Shaping a minibinder to the strands and loops of a KOW domain-containing protein

An exposed patch of β-strands and loops poses a mixed chemical problem. Its aliphatic side chains are best shielded from water, but among them lie backbone groups and polar side chains that need hydrogen-bonding partners once covered. The target here, a KOW domain-containing protein, presents such a patch to a helical minibinder of 94 residues. All structures and outcomes below are computed from a structural model and, though plausible, have not been checked by experiment.

Target sequence: MTDKWWLNLRSGDKVYIVGDRRKNSGVATVLQNGKKYIHVVHEARALRVNKSSGRLEDYPKTLIYKSEKHHMVAVDARCQFAGMLQQLSDLHRDDSFIPTEEQLQALNLYLESLR

Starting binder sequence: SSFREMLRSFRRLVPEVDENGALRPPRGGDAYDPGDLPSNETAVRHFKIMAEDAAGMFSPEDRRQVEALLARLEPRISDPRAPLAELVDEVLRQ

Backbone model:
Amino acid sequence: MTDKWWLNLRSGDKVYIVGDRRKNSGVATVLQNGKKYIHVVHEARALRVNKSSGRLEDYPKTLIYKSEKHHMVAVDARCQFAGMLQQLSDLHRDDSFIPTEEQLQALNLYLESLR
Amino acid sequence: SSFREMLRSFRRLVPEVDENGALRPPRGGDAYDPGDLPSNETAVRHFKIMAEDAAGMFSPEDRRQVEALLARLEPRISDPRAPLAELVDEVLRQ
Repeated sequence: MTDKWWLNLRSGDKVYIVGDRRKNSGVATVLQNGKKYIHVVHEARALRVNKSSGRLEDYPKTLIYKSEKHHMVAVDARCQFAGMLQQLSDLHRDDSFIPTEEQLQALNLYLESLR
Repeated sequence: SSFREMLRSFRRLVPEVDENGALRPPRGGDAYDPGDLPSNETAVRHFKIMAEDAAGMFSPEDRRQVEALLARLEPRISDPRAPLAELVDEVLRQ
């Protein structure tokens, strides 16, 4: 279900990379959209994006984004999702909460939509 | 220097020529897949893009070195069997 938007990148296009201890956050420029990898340059270093995942080959936890704004929206969405997970966890710990059949079906429909 | 760091990364993208005149991935690099090996023209274009990306980090000496190397790389576009790797290695040894 992941939108693989990076598969259409072309030489000269820009992407956004979130930094860590070894690199700064910032814009990278696409060198070439190859068969297995998209090659980009960031901070004067050539990096490889694995086309199957949209992650850097040498920094596998690093996703690429369309822009800084795209990254900020993604962070916010993940924070909201984490809050919903916590709410579900709290309900599970409350042994007085007995979900209705309708509530279970609604959750199941949501989970099916993520597949 | 920023120039030399960029050049080391560029070196990993530049194909080598084997004893039969065939292109192959560079030694010890994270080379392109065999089907993605760049021509000299494509490699020079990549060098230009990498240099533009790094321009804000270049000292005046770095910029002079970029310009000098580019002037040496561009003539090799017209000879696809004159690999860039040897020239890049020469510069890195300095």

At the start, the binder's second helix lies across target T29, L31 and V41 and reaches the loop bearing target E43 and A44. Its first helix meets target A44 and A46, while a binder loop runs past target Q32, K35 and H39. Each step makes one or two swaps in the best design so far and is judged against it.

1. D30E+D53R. Binder D30, in the loop, grazes target R48, while D53, in the second helix, rests on target V41 and hydrogen bonds to the backbone of target E43 and A44. The pair is predicted to be deleterious and is dropped. The variant cannot be placed reliably on the target. A long, charged arginine may fit poorly at position 53, but the two swaps cannot be judged separately.

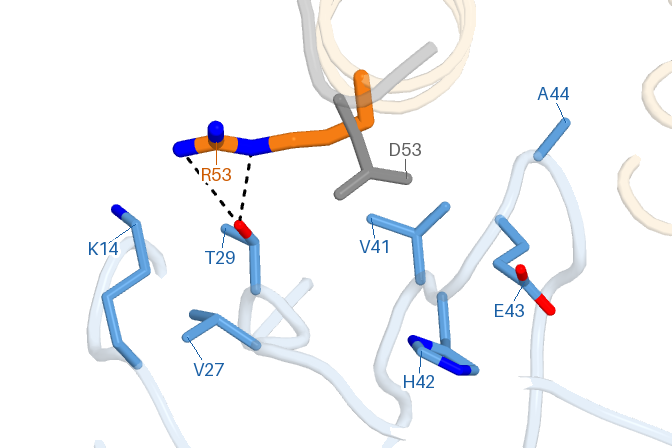
D53R beside target V27, T29, V41, E43 and A44, with the old side chain gray, the new one orange and target residues blue. In every panel, a dashed line is a polar contact in that particular model; the text goes by what most predictions agree on, which may be fewer bonds.

2. S9A+A54E. Binder S9, in the first helix, lightly touches target A44, R45 and A46, and binder A54 sits against target A44. This variant falls far behind in the prediction, with no dependable binding arrangement. Glutamate may force bulk and charge into a space suited to a methyl group, though losing the serine hydroxyl could also matter.

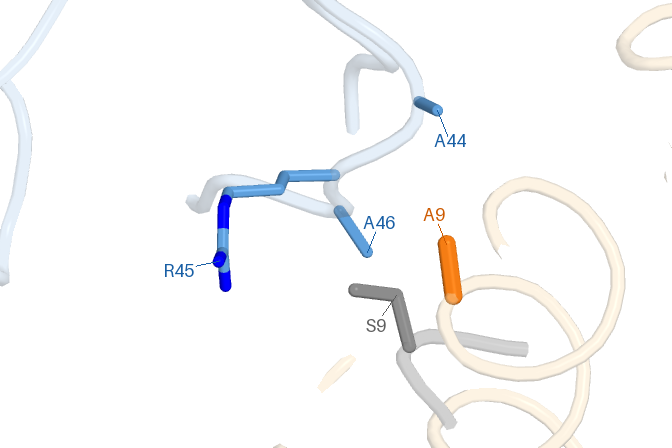
S9A near target A44, R45 and A46.

3. Y32Q+D33E. In the binder loop, Y32 lies against target Q32 and H39, and D33 hydrogen bonds to the backbone of target K36. The change is computed to be unfavorable. Both new residues only brush target K35. Binder D30 gains bonds to the backbone of target K36 and Y37, but binder D36 loses its bonds to target Q32 and K35. The rearranged loop apparently gives up more than it recovers.

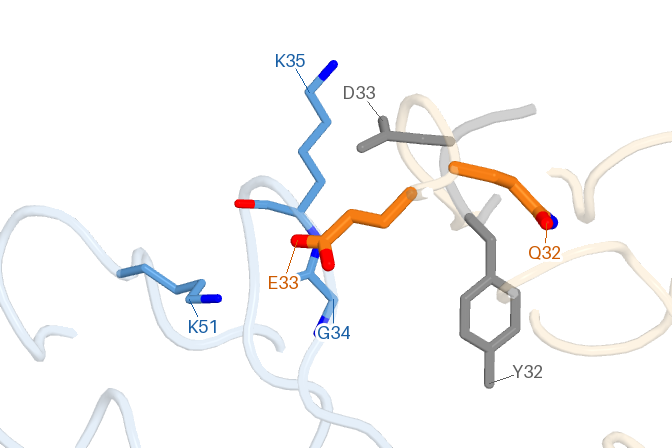
Y32Q+D33E near target G34, K35 and K51, with the old binder laid onto the new pose.

4. Y32N+A54M. Binder Y32 contacts target Q32 and H39, and binder A54 contacts target A44. Together the swaps are predicted to be strongly deleterious, and no trustworthy complex emerges. Asparagine offers much less surface than an aromatic ring, and methionine may crowd the close approach to target A44. Either could be responsible.

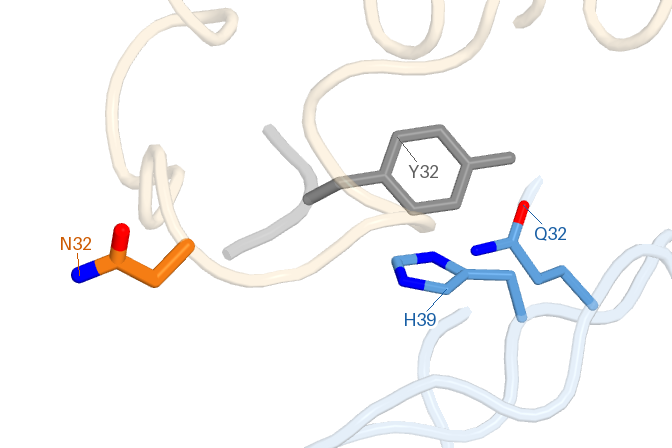
Y32N beside target Q32 and H39, with the variant laid onto the earlier design's pose.

5. M57S. Binder M57, in the second helix, leans on target E43 and A44. Serine comes out behind in the prediction. It keeps no lasting contact with the target, and binder D36 also loses contacts with target G34 and the K35 backbone. The likely reason is reach, since methionine spans a gap that serine cannot.

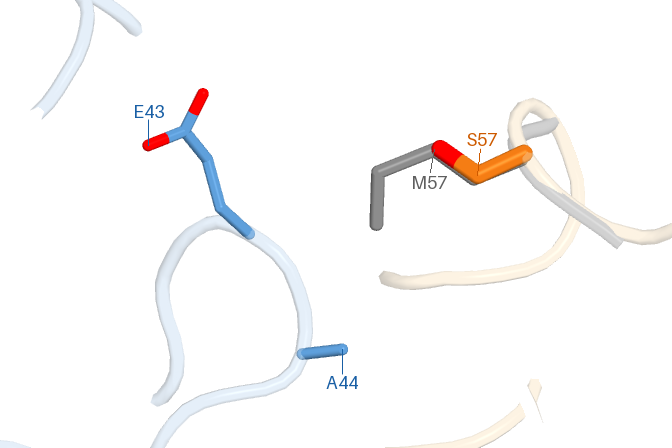
M57S beside target E43 and A44.

6. D53Q. Binder D53 touches target V41 and bonds to the backbone of target E43 and A44. The swap is predicted to be beneficial and is carried forward. Glutamine still rests on target V41 but now hydrogen bonds to target T29 and the V27 backbone. A longer, neutral amide can both donate and accept hydrogen bonds, and it probably costs less to bury against these strands than a carboxylate.

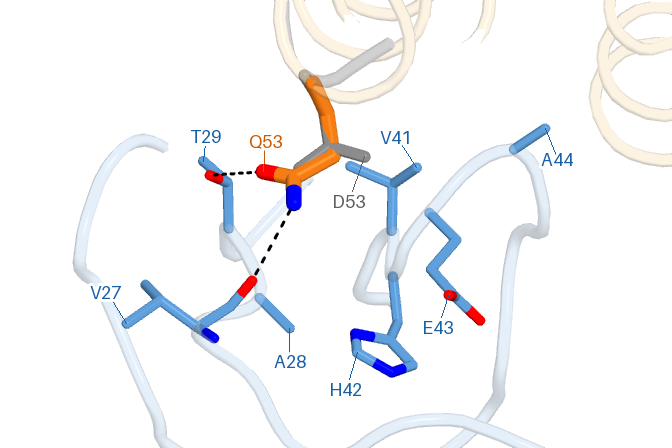
D53Q among target V27, T29, V41, E43 and A44.

7. M50V. Binder M50, in the second helix, nestles against target L31, V41 and A46. Valine is computed to be highly unfavorable, leaving the binder's placement uncertain. Both residues are nonpolar, so shape is the probable issue. Short, β-branched valine is unlikely to span this patch as flexible methionine does, and it is less at home in a helix.

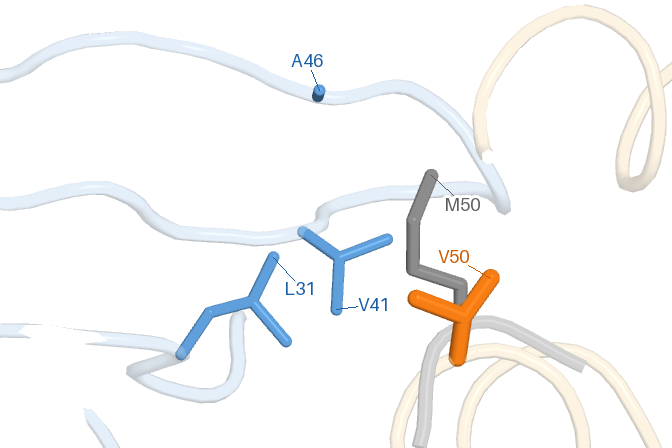
M50V facing target L31, V41 and A46.

8. E5K. Binder E5, in the first helix, skims target A44 and R45. The charge reversal is predicted to be neutral and is not kept. Lysine lies against target R45, so any gain in packing may be offset by bringing like charges together.

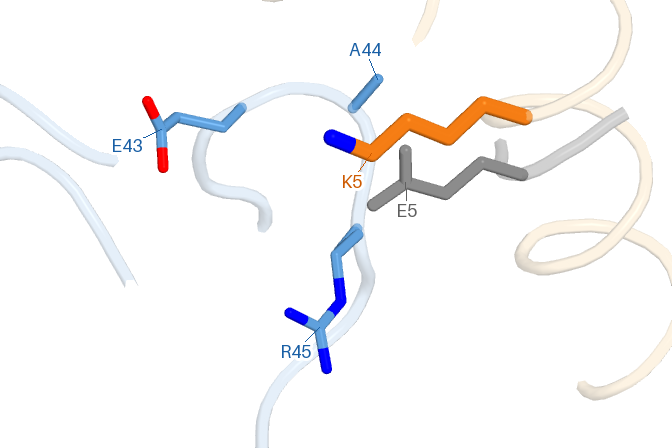
E5K near target E43, A44 and R45.

9. E5R+R12A. Binder E5 skims target A44 and R45, and binder R12 makes glancing contact with target A46 and D58. In the prediction, the pair comes out behind. The new arginine touches the same residues just as lightly, the alanine makes no stable contact, and binder Q53 loses its hydrogen bond to target T29. That indirect loss may contribute, but the local contacts explain little.

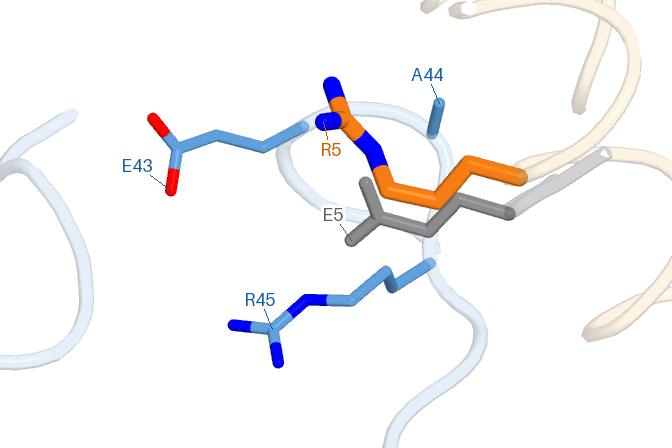
E5R near target E43, A44 and R45.

10. E5L+M6A. Binder E5 lies loosely by target A44 and R45, while its neighbor M6 presses on target A44. The result is computed to be unfavorable. Leucine settles against target R45, but alanine scarcely reaches target A44. The new contact may fail to make up for the lost methionine surface.

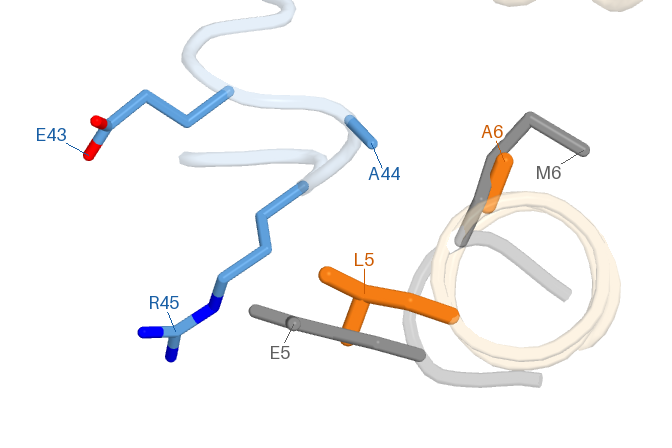
E5L+M6A beside target E43, A44 and R45.

11. P75R. Binder P75, in the third helix, has no persistent contact with the target. Arginine is predicted to be deleterious here. It makes no such contact either, so the interface does not explain the outcome. An effect on the binder's own fold is possible.

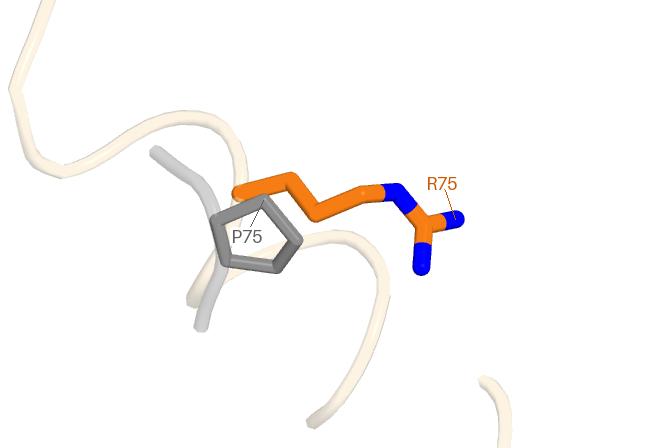
P75R, with no target residue close enough to be drawn.

12. H46F+M57I. Binder H46, in the second helix, lies on target L31 and Q32 and hydrogen bonds to the L31 backbone, while binder M57 covers target E43 and A44. The variant comes out behind in the prediction. Phenylalanine preserves the packing but cannot form the bond, and isoleucine loses hold of the target. Binder Q53 trades its bond to target T29 for one to the A44 backbone, and binder E5 gains a salt bridge with target R45. The losses presumably outweigh the gains, though neither swap can be singled out.

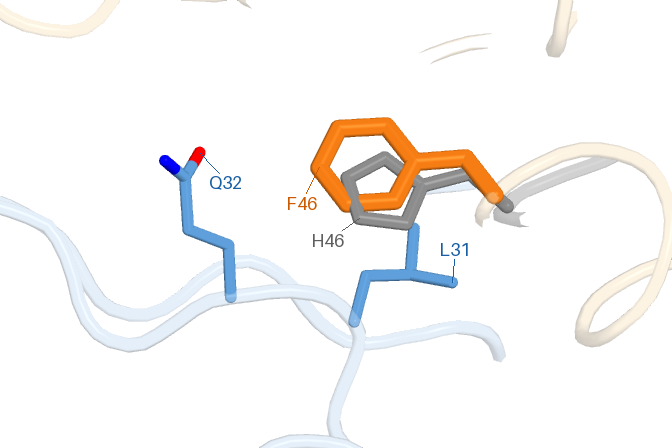
H46F against target L31 and Q32.

13. R45N+Q53H. The binder's R45, in the second helix, now only grazes target S11. Binder Q53 rests on target V41 and bonds to target T29 and the V27 backbone. This pair is predicted to be strongly beneficial, and both swaps join the best design so far. Asparagine still only grazes target S11. Histidine fits against target A28, V41, H42 and E43, hydrogen bonding to T29 and the E43 backbone, and binder H46 gains a bond to target Q32. The contacts suggest that histidine helps by combining a flat packing surface with polar nitrogens, but a contribution from R45N cannot be excluded.

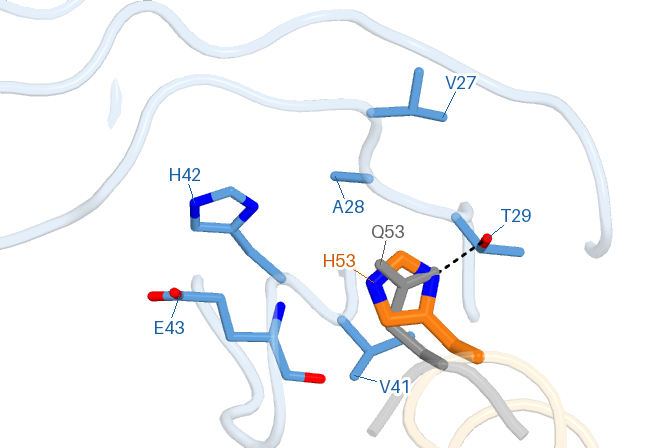
Q53H among target V27, A28, T29, V41, H42 and E43.

14. E16D+A31I. Neither of these binder loop residues is in steady touch with the target. The combination is computed to be favorable, and both swaps are kept. Binder D16 remains out of contact, but I31 lies against target H39, A46 and R48, and its backbone hydrogen bonds to H39. Other contacts shift, with binder D33 moving from target K35 to Y37. Isoleucine probably anchors the loop to the strands, although it is not tested apart from E16D.

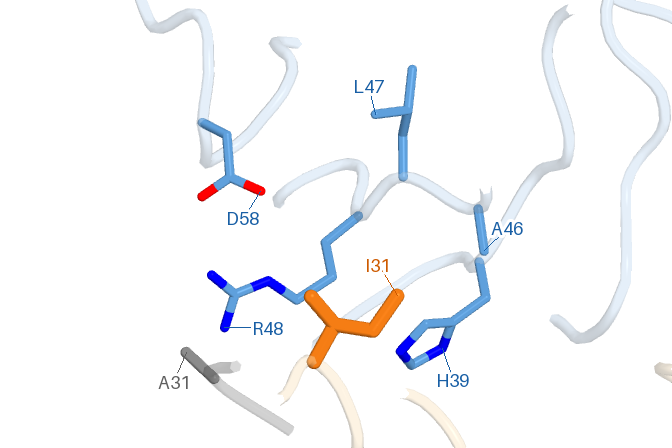
A31I beside target H39, A46 and R48, with the old binder laid onto the new pose.

15. D36L. Binder D36 sits against target K35 and hydrogen bonds to its backbone. The prediction puts leucine behind. It turns to target Q32 and H39, while binder I31 loses its backbone bond to target H39 and its contact with A46. Binder L13 also parts from target H39. Despite some gains at binder E5 and H53, removing the polar tether seems to unsettle the loop.

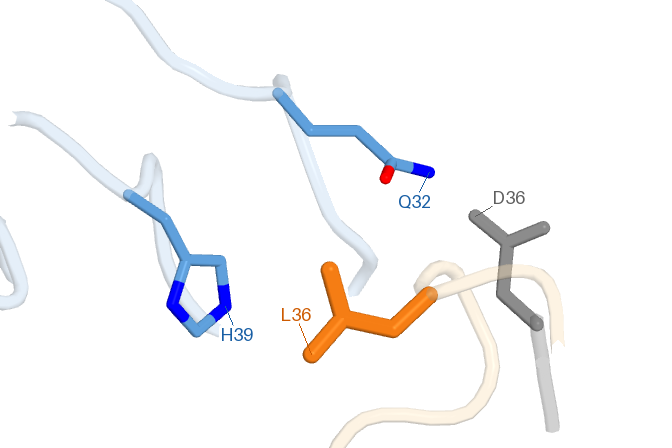
D36L near target Q32 and H39, with the old binder laid onto the new pose.

16. I31V. Binder I31 contacts target H39, A46 and R48. Trimming it by one carbon is predicted to be deleterious. Valine retains the backbone bond to target H39 but packs only against R48. Contacts between binder D33 and target Y37, and between binder M50 and target A46, also disappear. This suggests that side-chain bulk matters here in addition to the backbone bond.

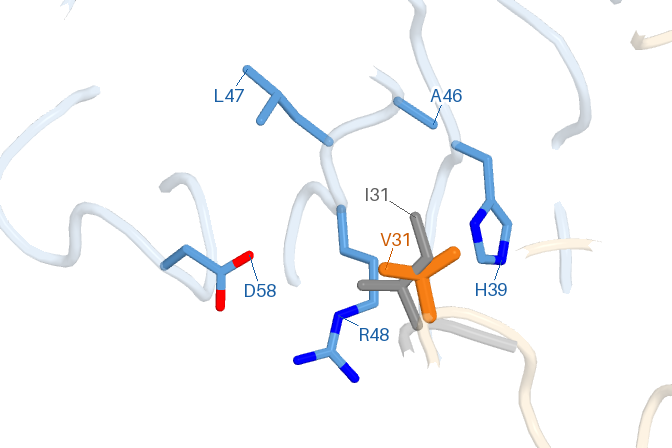
I31V beside target H39, A46 and R48.

17. E5D+R12Q. Binder E5 now rests on target A44, and binder R12 has no regular partner on the target. The pair comes out about level in the prediction and is not adopted. Aspartate only brushes target A44, and glutamine stays out of contact, so the packing of binder E5 appears to contribute little.

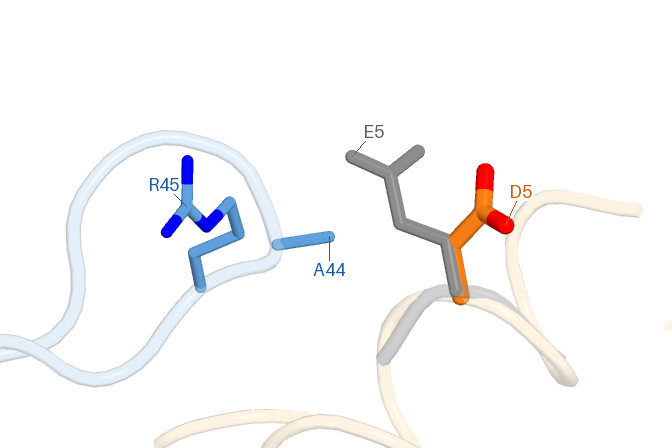
E5D near target A44 and R45.

18. G35A+A54Y. The backbone of binder G35 hydrogen bonds to target K35, and binder A54 sits against target A44. These swaps are computed to be strongly unfavorable. Alanine loses the bond and hardly touches target K35. Tyrosine lies on target E43 and A44, but binder M57 loses both, and binder M50 loses target A46. The large ring may wedge the helix away, and alanine may resist a loop shape open to glycine.

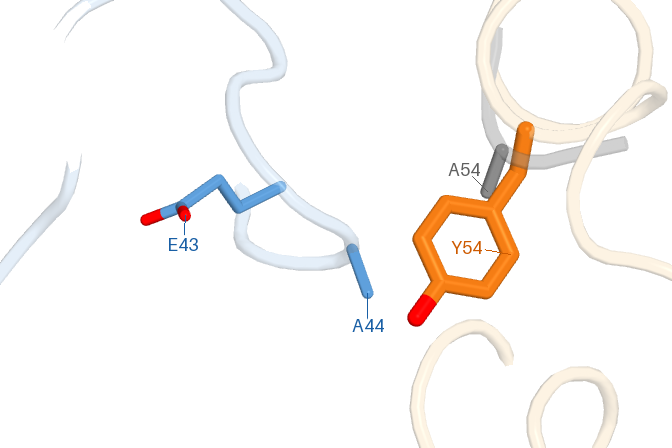
A54Y against target E43 and A44.

The best design overall comes from step 14 and carries E16D+A31I+R45N+D53H relative to the start. It comes out far ahead of the starting binder in the prediction, with a confidently modelled interface.

Final binder sequence: SSFREMLRSFRRLVPDVDENGALRPPRGGDIYDPGDLPSNETAVNHFKIMAEHAAGMFSPEDRRQVEALLARLEPRISDPRAPLAELVDEVLRQ

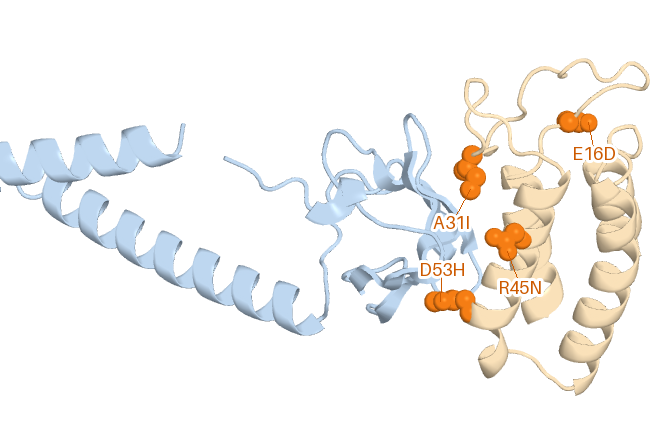
The whole final complex, with the target pale blue, the binder pale orange and side chains that differ from the start shown as orange spheres.

Against this target, the predictions favor a helix that covers the nonpolar patch and supplies hydrogen bonds around it. Binder I49 and the long, flexible M50 together cover target T29, L31, V41 and A46. Histidines flank them, combining packing with hydrogen bonding: binder H46 at target L31 and Q32, and binder H53 at target T29, V41 and E43. The target loop around A44 is best met by a small alanine at binder position 54 and a far-reaching methionine at 57.

In the binder loop, the predictions favor isoleucine at 31 against target H39, A46 and R48, with glycine at 35 and aspartate at 36 bonding to target K35. Binder S9 and L13 add support near target A46, while positions 5 and 12 tolerate some swaps without gain. The predictions disfavor shorter side chains at binder positions 31, 50 and 57, leucine at 36 and arginine at 75. Every variant that enlarges binder A54 falls far behind, and those replacing binder Y32 also lose ground, although each of these includes a second swap.